Consider the chemical problem of gripping a protein surface that has two different parts. One is a β-strand, whose backbone polar groups need hydrogen-bonding partners. The other is a pair of flanking helices that offer mostly nonpolar side chains with a few charges among them. A binder has to satisfy the strand and cover the greasy patches without burying an unpaired charge.

The target is the molybdenum cofactor biosynthesis protein MoaE from Sphingomonadales, possibly one domain of it. MoaE is the large subunit of molybdopterin synthase.

Target sequence: MMPIVARLEPGPLKPDAELAAFLDNLDGEGAVVTFVGVARPTARDGQSVNGLFLDHYPGMTETTLRDIASACAAKHGDLAIRVAHRSGHVVPGEPIVFTAVAATHRGAAFDAASELMDRLKSEAAFWKREDRADGSVWIEPSAEDRAALEKWSDNARDR

The binder is a minibinder of 75 residues. Starting sequence: MKVSKWLARNLIRLAIKFARKQGNKIKDITVEEGEKEAFLYLLDKNGEALVALAFIVDSADYLYELAEEFKKEVR

Co-folded model of the target and the binder:
Amino acid sequence: MMPIVARLEPGPLKPDAELAAFLDNLDGEGAVVTFVGVARPTARDGQSVNGLFLDHYPGMTETTLRDIASACAAKHGDLAIRVAHRSGHVVPGEPIVFTAVAATHRGAAFDAASELMDRLKSEAAFWKREDRADGSVWIEPSAEDRAALEKWSDNARDR
Amino acid sequence: MKVSKWLARNLIRLAIKFARKQGNKIKDITVEEGEKEAFLYLLDKNGEALVALAFIVDSADYLYELAEEFKKEVR
Repeated sequence: MMPIVARLEPGPLKPDAELAAFLDNLDGEGAVVTFVGVARPTARDGQSVNGLFLDHYPGMTETTLRDIASACAAKHGDLAIRVAHRSGHVVPGEPIVFTAVAATHRGAAFDAASELMDRLKSEAAFWKREDRADGSVWIEPSAEDRAALEKWSDNARDR
Repeated sequence: MKVSKWLARNLIRLAIKFARKQGNKIKDITVEEGEKEAFLYLLDKNGEALVALAFIVDSADYLYELAEEFKKEVR
């Protein structure tokens, strides 16, 4: 049984501590893929960003993170997965997400890590506020993010 | 940037420690750049990845620097 850990971190995310905890719990896995996402210093329109606020739905967001991680592990062969996602105020350059996947073989680890990151970007329920020099802007999910979500939708509406 | 390089260094050290604890010998450390990320691999004698670390970075330059730095350490 491979461990699945998914958590929200309201304070500063510490990816080295997350990786250490992940590695300490492994049992015989040979391939590890870890991914650290950081806050960008510029908005989509090129303006400087002074800060980012990641708001969430209490309980639901963390459950969604865990459900995504569990589904990826089951799909790709019972992998070990750890996800830690920042919430609250973040400055540019700070880590906002840590993921780690461990598997016997590199291919499975990369495939699962790739799907995990895609689903976290599109399915994690965060409202984002960018704090800029000229004011704060709430960011809606992009059309690309919405299209990714529809790709995973069931096909209950056959035509 | 200084925090990102420091964090990457710590992550690489943890990966090296893990690979050694598993009884593996690290033969090479390489960097591969993708579209949105860069990868750092710890490789065995057969070129197979023992550990892979992926980073979203503005520039992969410091990863190449760290790879050369740690190659000396693992030999």

On the target, the strand from Gly30 to Val36 lies between a helix carrying Pro15, Asp16, Leu19 and Leu23 and another carrying Arg106, Phe110 and Met117. Loops add Leu26, Glu29 and several prolines. The structures and binding effects described here are all computed estimates, and only experiments could confirm them. The starting design, our first baseline, has no reliably modelled placement on the target.

The first design carries p.Phe18Met/p.Ala52Phe. Residue 18 is in the binder's helix 1 and residue 52 in its strand 3; neither has a dependable contact to describe beforehand. With both edits applied, binding to the target is presumably reduced, so the baseline stays. Met18 and Phe52 are not placed reliably either, so the contacts cannot explain the drop.

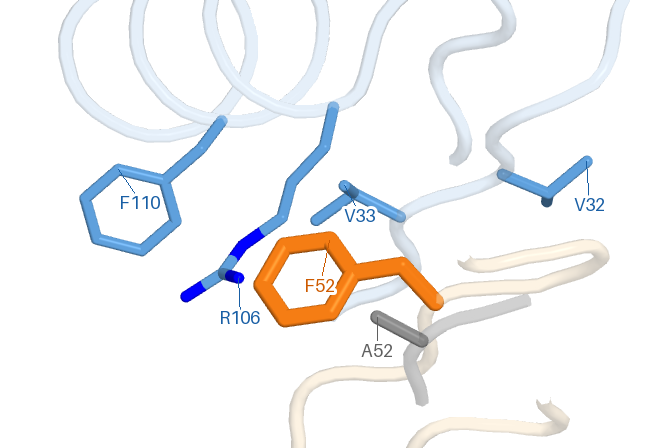
Close-up of p.Ala52Phe, old side chain gray and new one orange, with target residues Val32, Val33, Arg106 and Phe110 in blue. Dashes in these pictures mark polar contacts in a single prediction; only those that persist from model to model count as bonds in the text.

Next comes p.Ala54Gly/p.Tyr62Arg, in strand 3 and helix 2 of the binder. Again, the old residues have no trustworthy contacts. What this pair does to binding, by prediction, is strengthen it greatly, and the design becomes the new baseline. Gly54 now forms backbone hydrogen bonds with target Thr34 and Val36, while Arg62 has no lasting contact. Glycine's lack of a side chain may ease the strand pairing, though the two edits are not separated.

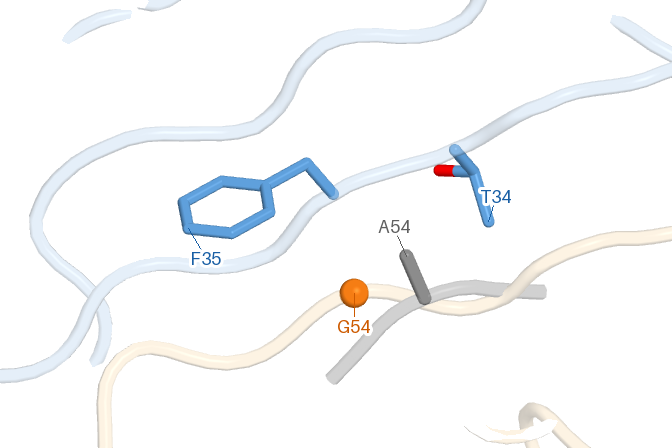
Close-up of p.Ala54Gly with target residues Thr34 and Phe35.

Now take p.Leu7Phe/p.Leu50Glu/p.Leu53Val. In the baseline, Leu7 on helix 1 rests against target Pro15 and Asp16. On strand 3, Leu50 pairs through its backbone with Val32, and Leu53 covers Thr34. Under these edits, the predicted affinity of this binder does not move appreciably, and the baseline is kept. Phe7 reaches Pro15, Val36 and Pro95, Glu50 keeps the backbone pairing and Val53 still covers Thr34, although Ala52 loses its packing against Val33. Position 50 may tolerate a charge because its recorded contact is made by backbone.

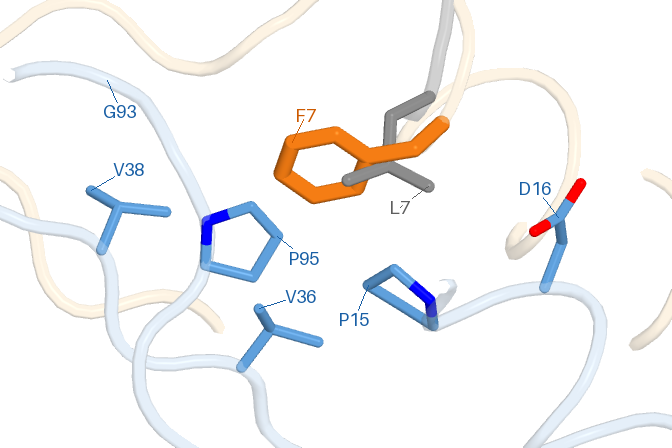
Close-up of p.Leu7Phe with target residues Pro15, Asp16, Val36, Val38, Gly93 and Pro95.

The next design carries p.Ala52Tyr/p.Leu53Met, neighbors on strand 3. Ala52 pairs by backbone with target Val32 and Thr34 and sits against Val33 and Phe110; Leu53 covers Thr34. Relative to the baseline, the binding call is a large predicted weakening, and the edits are dropped. Tyr52 keeps its nonpolar neighbors and the Val32 pairing but loses the pairing with Thr34. Met53 makes only slight contact with Leu19 and Thr34, and binder Glu37 comes away from Phe35. Tyrosine's bulk may disturb the strand pairing, but Met53 could share the blame.

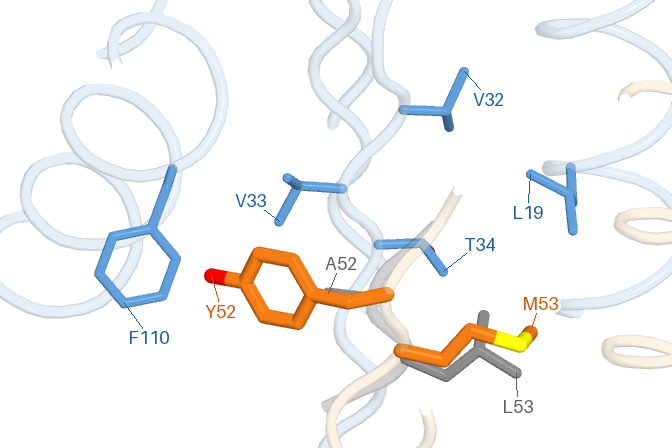
Close-up of p.Ala52Tyr and p.Leu53Met with target residues Leu19, Val32, Val33, Thr34 and Phe110.

Consider p.Glu35Asp/p.Gly54Thr. Glu35, in a binder loop, has no lasting target contact, while Gly54 pairs with target Thr34 and Val36. With the baseline as reference, this pair is predicted to lower affinity for the target, so it is not carried forward. Asp35 still touches nothing consistently. Thr54 keeps both pairings, and its side chain adds a hydrogen bond to the backbone of Thr34 and packing against Phe35. However, binder Glu37 and Phe39 lose their own contacts with Phe35. The added side chain may displace these neighbors.

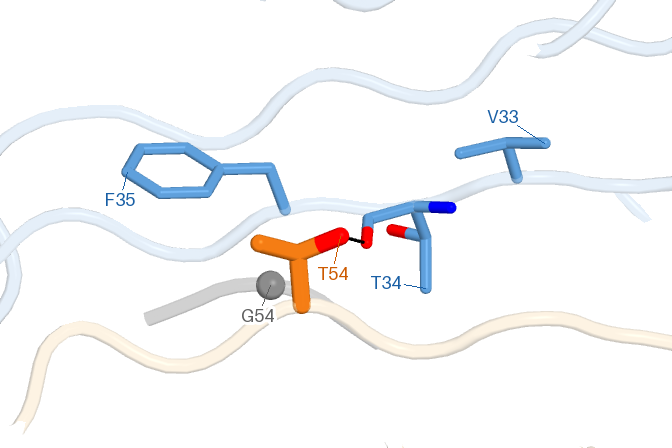
Close-up of p.Gly54Thr with target residues Val33, Thr34 and Phe35.

Helix 1 is the subject of p.Leu11Glu/p.Phe18Lys/p.Gln22Asn. Leu11 covers target Pro15, Asp16 and Leu19; Phe18 nestles among Leu23, Leu26 and Val32; the Gln22 side chain hydrogen-bonds to the backbone of Glu29. With these edits introduced, the modelled affinity of the binder for the target falls sharply, and the baseline stands. None of the three new residues is placed with confidence. Charges at positions 11 and 18 probably suit these largely nonpolar surroundings poorly, though the individual effects are unknown.

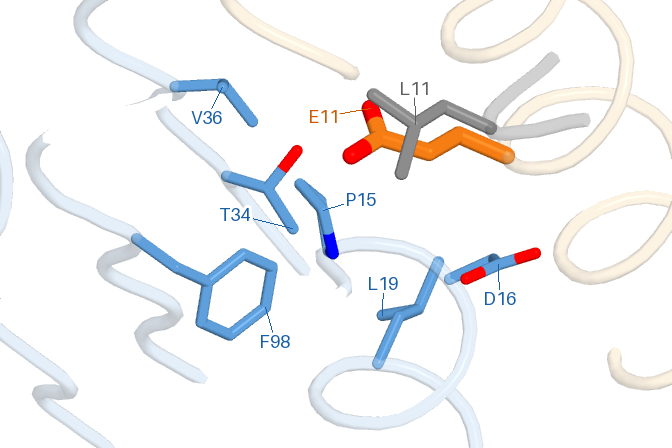
Close-up of p.Leu11Glu with target residues Pro15, Asp16, Leu19, Thr34, Val36 and Phe98.

A nonpolar alternative on the same helix is p.Leu11Phe/p.Leu14Val. Leu11 touches target Pro15, Asp16 and Leu19, and Leu14 touches Asp16, Leu19 and Ala20. With both applied, binding to the target is presumably much reduced, and the baseline is retained. Neither Phe11 nor Val14 has a reliable pose. Both edits stay nonpolar, so a poorer fit in size is a reasonable suspicion, with no way to say which edit matters more.

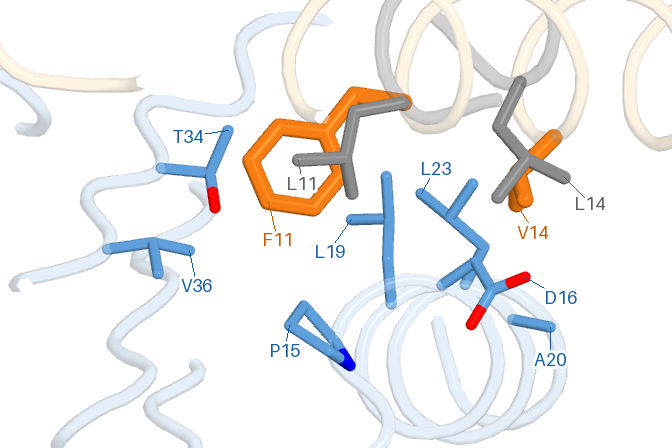
Close-up of p.Leu11Phe and p.Leu14Val with target residues Pro15, Asp16, Leu19, Ala20, Leu23, Thr34 and Val36.

Return to strand 3 with p.Glu48Phe/p.Ala52Ile/p.Phe55Leu. Glu48 lies against target Arg106, Ala52 pairs with Val32 and Thr34 beside Val33 and Phe110, and Phe55 covers Val36. What this trio does to binding, by prediction, is weaken it, so it is set aside. Phe48, Ile52 and Leu55 all keep the contacts of the residues they replace, but binder Tyr41 loses Phe110. Phe48 also gives up the negative charge that complements Arg106, which may contribute.

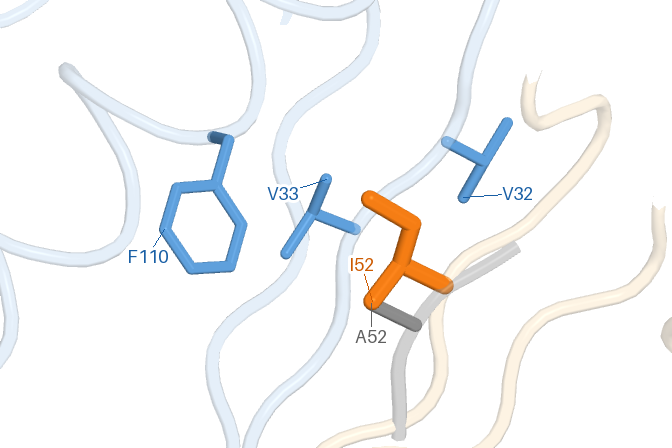
Close-up of p.Ala52Ile with target residues Val32, Val33 and Phe110.

The following design combines p.Phe18Tyr/p.Leu50Ile/p.Gly54Trp. Phe18 sits among target Leu23, Leu26 and Val32; Leu50 pairs with Val32; Gly54 pairs with Thr34 and Val36. Under these edits, the predicted affinity of this binder moves well upward, and the design becomes the baseline. Tyr18 and Ile50 preserve the earlier contacts. Trp54 gives up the Val36 pairing but keeps Thr34 and spreads over Phe35, Ala113, Ser114 and Met117, while binder Glu37 and Phe39 lose Phe35. Tryptophan's large aromatic surface may help, but the gain belongs to the combination.

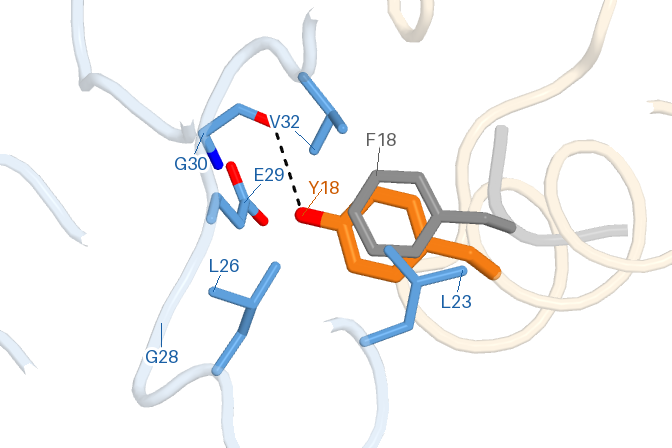
Close-up of p.Phe18Tyr with target residues Leu23, Leu26, Gly28, Glu29, Gly30 and Val32.

Next is p.Phe39Asn/p.Glu48Lys/p.Leu53Phe. Phe39, on binder strand 2, packs against target Phe110; Glu48 makes slight contact with Arg106; Leu53 covers Thr34. Relative to the baseline, the binding call is a strong predicted weakening, and the baseline is unchanged. The new residues have no reliable placement. Lys48 would bring a positive charge toward positive Arg106, a likely handicap, but the other two edits may matter as much.

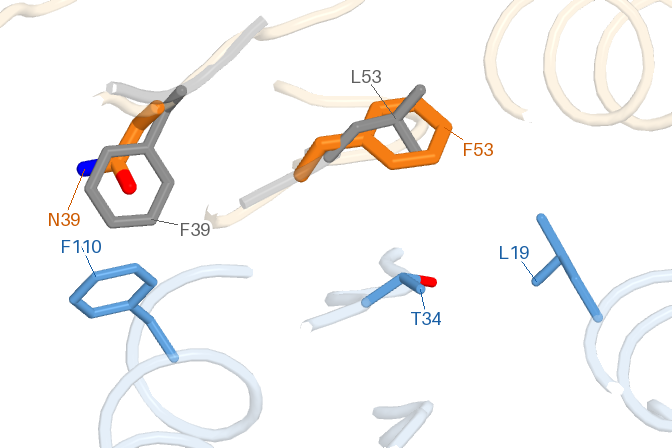
Close-up of p.Leu53Phe and p.Phe39Asn with target residues Leu19, Thr34 and Phe110.

On helix 1, try p.Leu11Ile/p.Tyr18His. Leu11 covers target Asp16 and Leu19, and Tyr18 fits among Leu23, Leu26 and Val32. With the baseline as reference, this pair is predicted to lower affinity for the target markedly, and it is not kept. Both new residues lack a dependable pose. Histidine is more polar than tyrosine and may suit this nonpolar cluster less well, though Ile11 is not excluded as a cause.

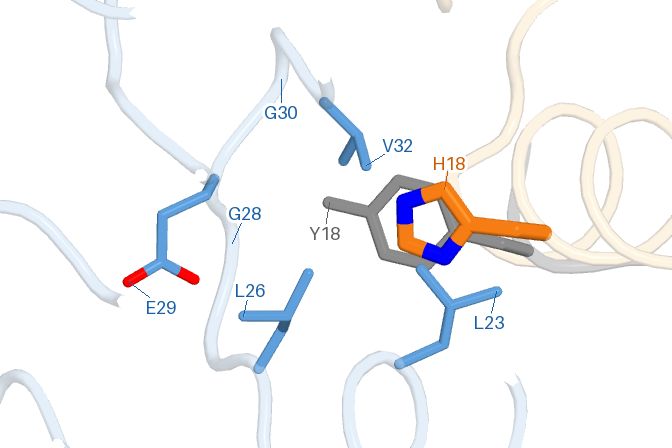
Close-up of p.Tyr18His with target residues Leu23, Leu26, Gly28, Glu29, Gly30 and Val32.

Now p.Tyr18Phe/p.Trp54Pro. Tyr18 holds the same target cluster, while Trp54 pairs with Thr34 and covers Phe35, Ala113, Ser114 and Met117. With these edits introduced, the modelled affinity of the binder for the target falls steeply, leaving the baseline in place. Neither Phe18 nor Pro54 is confidently positioned. Phenylalanine at 18 was compatible with an earlier baseline, so suspicion leans toward proline, which lacks the backbone N–H group available for strand pairing.

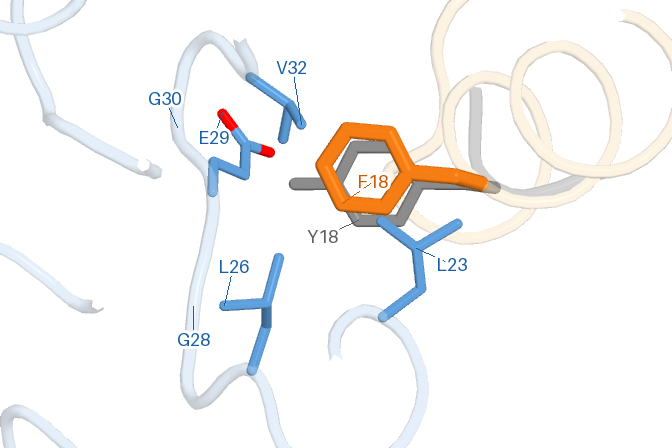
Close-up of p.Tyr18Phe, the variant laid onto the earlier design's pose, with target residues Leu23, Leu26, Gly28, Glu29, Gly30 and Val32.

The next design carries p.Leu7Asn/p.Leu14Phe/p.Leu53Ile. Leu7 meets target Pro15 and Asp16, Leu14 meets Asp16, Leu19 and Ala20, and Leu53 covers Thr34. With all three applied, binding to the target is presumably far weaker, so they are discarded. No new residue has a trustworthy placement. Phe14 may be too large for the space Leu14 fills, but polar Asn7 and reshaped Ile53 remain possible contributors.

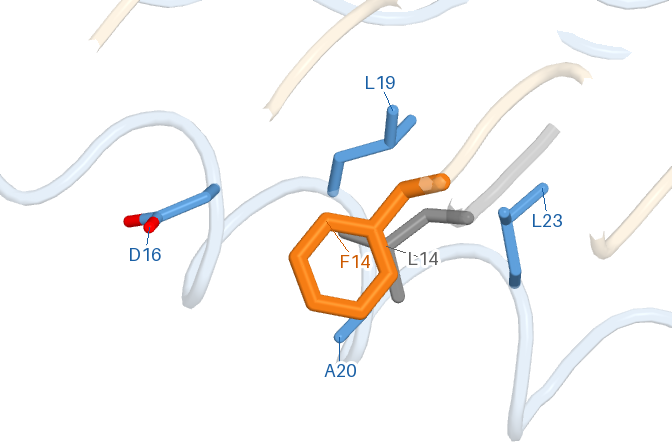
Close-up of p.Leu14Phe with target residues Asp16, Leu19, Ala20 and Leu23.

A smaller change is p.Tyr18Leu/p.Ile50Leu. Tyr18 lies among target Leu23, Leu26 and Val32, and Ile50 pairs through its backbone with Val32. What this pair does to binding, by prediction, is weaken it severely, and the baseline remains. Neither leucine is placed reliably. Leu50 was present in an earlier baseline, so the loss of the aromatic ring at 18 is the likelier problem, though not an isolated one.

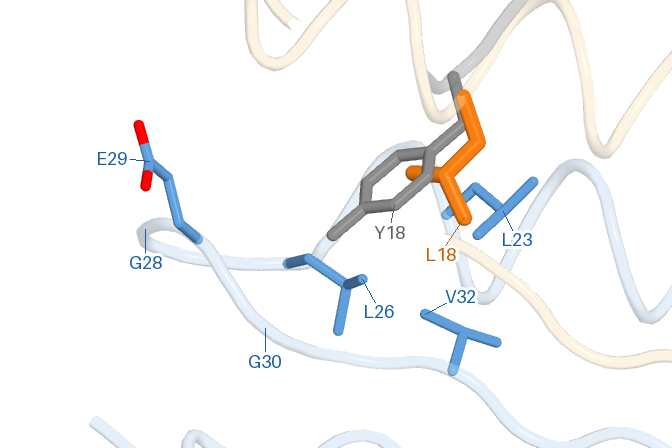
Close-up of p.Tyr18Leu, the variant laid onto the earlier design's pose, with target residues Leu23, Leu26, Gly28, Glu29, Gly30 and Val32.

Consider p.Gln22Asn/p.Ala52Leu/p.Leu53Ile. Gln22 grazes target Gly28, Glu29 and Gly30; Ala52 pairs with Val32 and Thr34 beside Val33 and Phe110; Leu53 covers Thr34. Under these edits, the predicted affinity of this binder moves far downward, and the baseline holds. Asn22 still grazes Gly28 and Glu29, and Leu52 and Ile53 keep their contacts. Elsewhere, binder Val3 loses Val36, Asn10 loses Asp16 and Tyr41 loses Phe110. Leucine's extra bulk at 52 may crowd Tyr41, whose contact also disappeared in the design with Ile52.

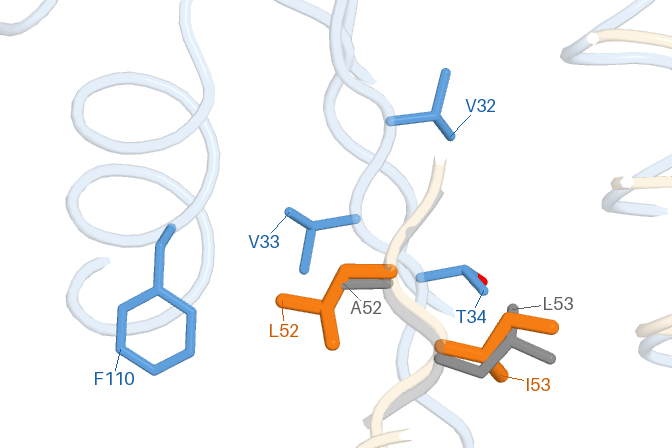
Close-up of p.Ala52Leu and p.Leu53Ile with target residues Val32, Val33, Thr34 and Phe110.

Strand 3 changes again in p.Ile50Leu/p.Trp54Gly/p.Ile56Pro. Ile50 pairs with target Val32, Trp54 pairs with Thr34 and covers Phe35 and the helix residues Ala113, Ser114 and Met117, and Ile56 rests on Phe35. Relative to the baseline, the binding call is a predicted improvement, and this design takes over as the baseline. Leu50 keeps its pairing, Gly54 pairs with both Thr34 and Val36, and Pro56 only grazes Phe35, Val36 and Val38. Binder Met1 gains Gly93, Glu37 gains Phe35 and Ala52 gains a backbone hydrogen bond to Thr34, while Val3 loses Val36. Fuller strand pairing may outweigh the lost tryptophan surface, but no single edit can be credited.

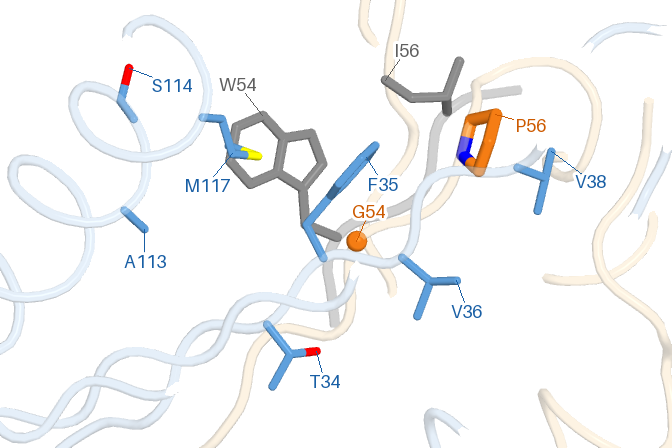
Close-up of p.Trp54Gly and p.Ile56Pro with target residues Thr34, Phe35, Val36, Val38, Ala113, Ser114 and Met117.

Then comes p.Tyr18Val/p.Pro56Tyr. Tyr18 packs among target Leu23, Leu26 and Val32, and its side chain hydrogen-bonds to the backbone of Glu29; Pro56 grazes Phe35, Val36 and Val38. With the baseline as reference, this pair is predicted to lower affinity for the target drastically, so the baseline stays. Neither Val18 nor Tyr56 has a reliable pose. Valine has neither the ring nor the hydroxyl of tyrosine, a plausible reason, although Tyr56 may also contribute.

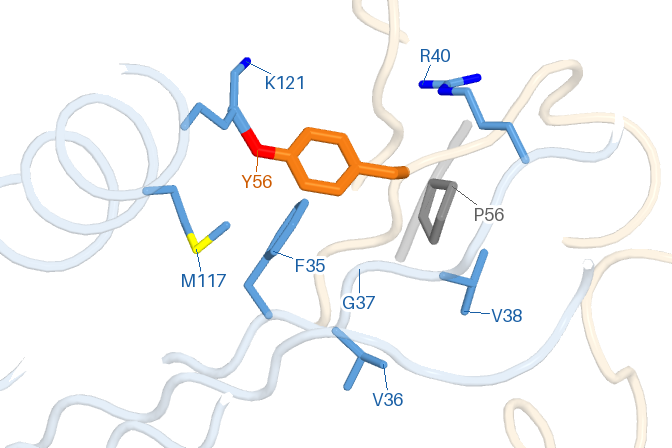
Close-up of p.Pro56Tyr with target residues Phe35, Val36, Gly37, Val38, Arg40, Met117 and Lys121.

The best design overall is therefore the one that introduced Leu50, Gly54 and Pro56 together. Against the starting sequence, it carries p.Phe18Tyr/p.Ala54Gly/p.Ile56Pro/p.Tyr62Arg, and its predicted binding is far stronger.

Final sequence: MKVSKWLARNLIRLAIKYARKQGNKIKDITVEEGEKEAFLYLLDKNGEALVALGFPVDSADRLYELAEEFKKEVR

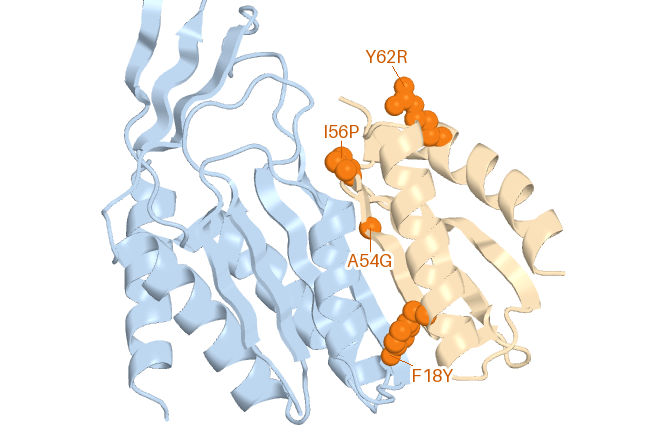
The whole final complex, target pale blue and binder pale orange, with the side chains that differ from the start as orange spheres.

What does this target want from a binder? The predictions favor a strand that pairs with target residues Val32 to Val36, beside a helix with a nonpolar face. On that helix, leucines at 11 and 14 suit the area around Asp16 and Leu19; every replacement tried there belongs to a much weaker design. Position 7 seems to accept leucine or phenylalanine. Position 18 favors an aromatic residue, with tyrosine also able to reach the Glu29 backbone, whereas lysine, histidine, leucine and valine all appear in losing combinations.

On the strand, alanine at 52 is the safest choice, since every larger residue tried there accompanies a loss. Glycine at 54 supports pairing; tryptophan there also appeared in an improved design, so bulk is not ruled out, but threonine and proline came with losses. Position 50 tolerates leucine, isoleucine or glutamate, and position 53 accepts leucine or valine. Glutamate at 48 suits Arg106, and lysine there is best avoided. Proline at 56 is favored only as part of a combination, and Arg62 has no contact that explains its presence. Most edits were tested together, so these are leanings to test one at a time, not rules.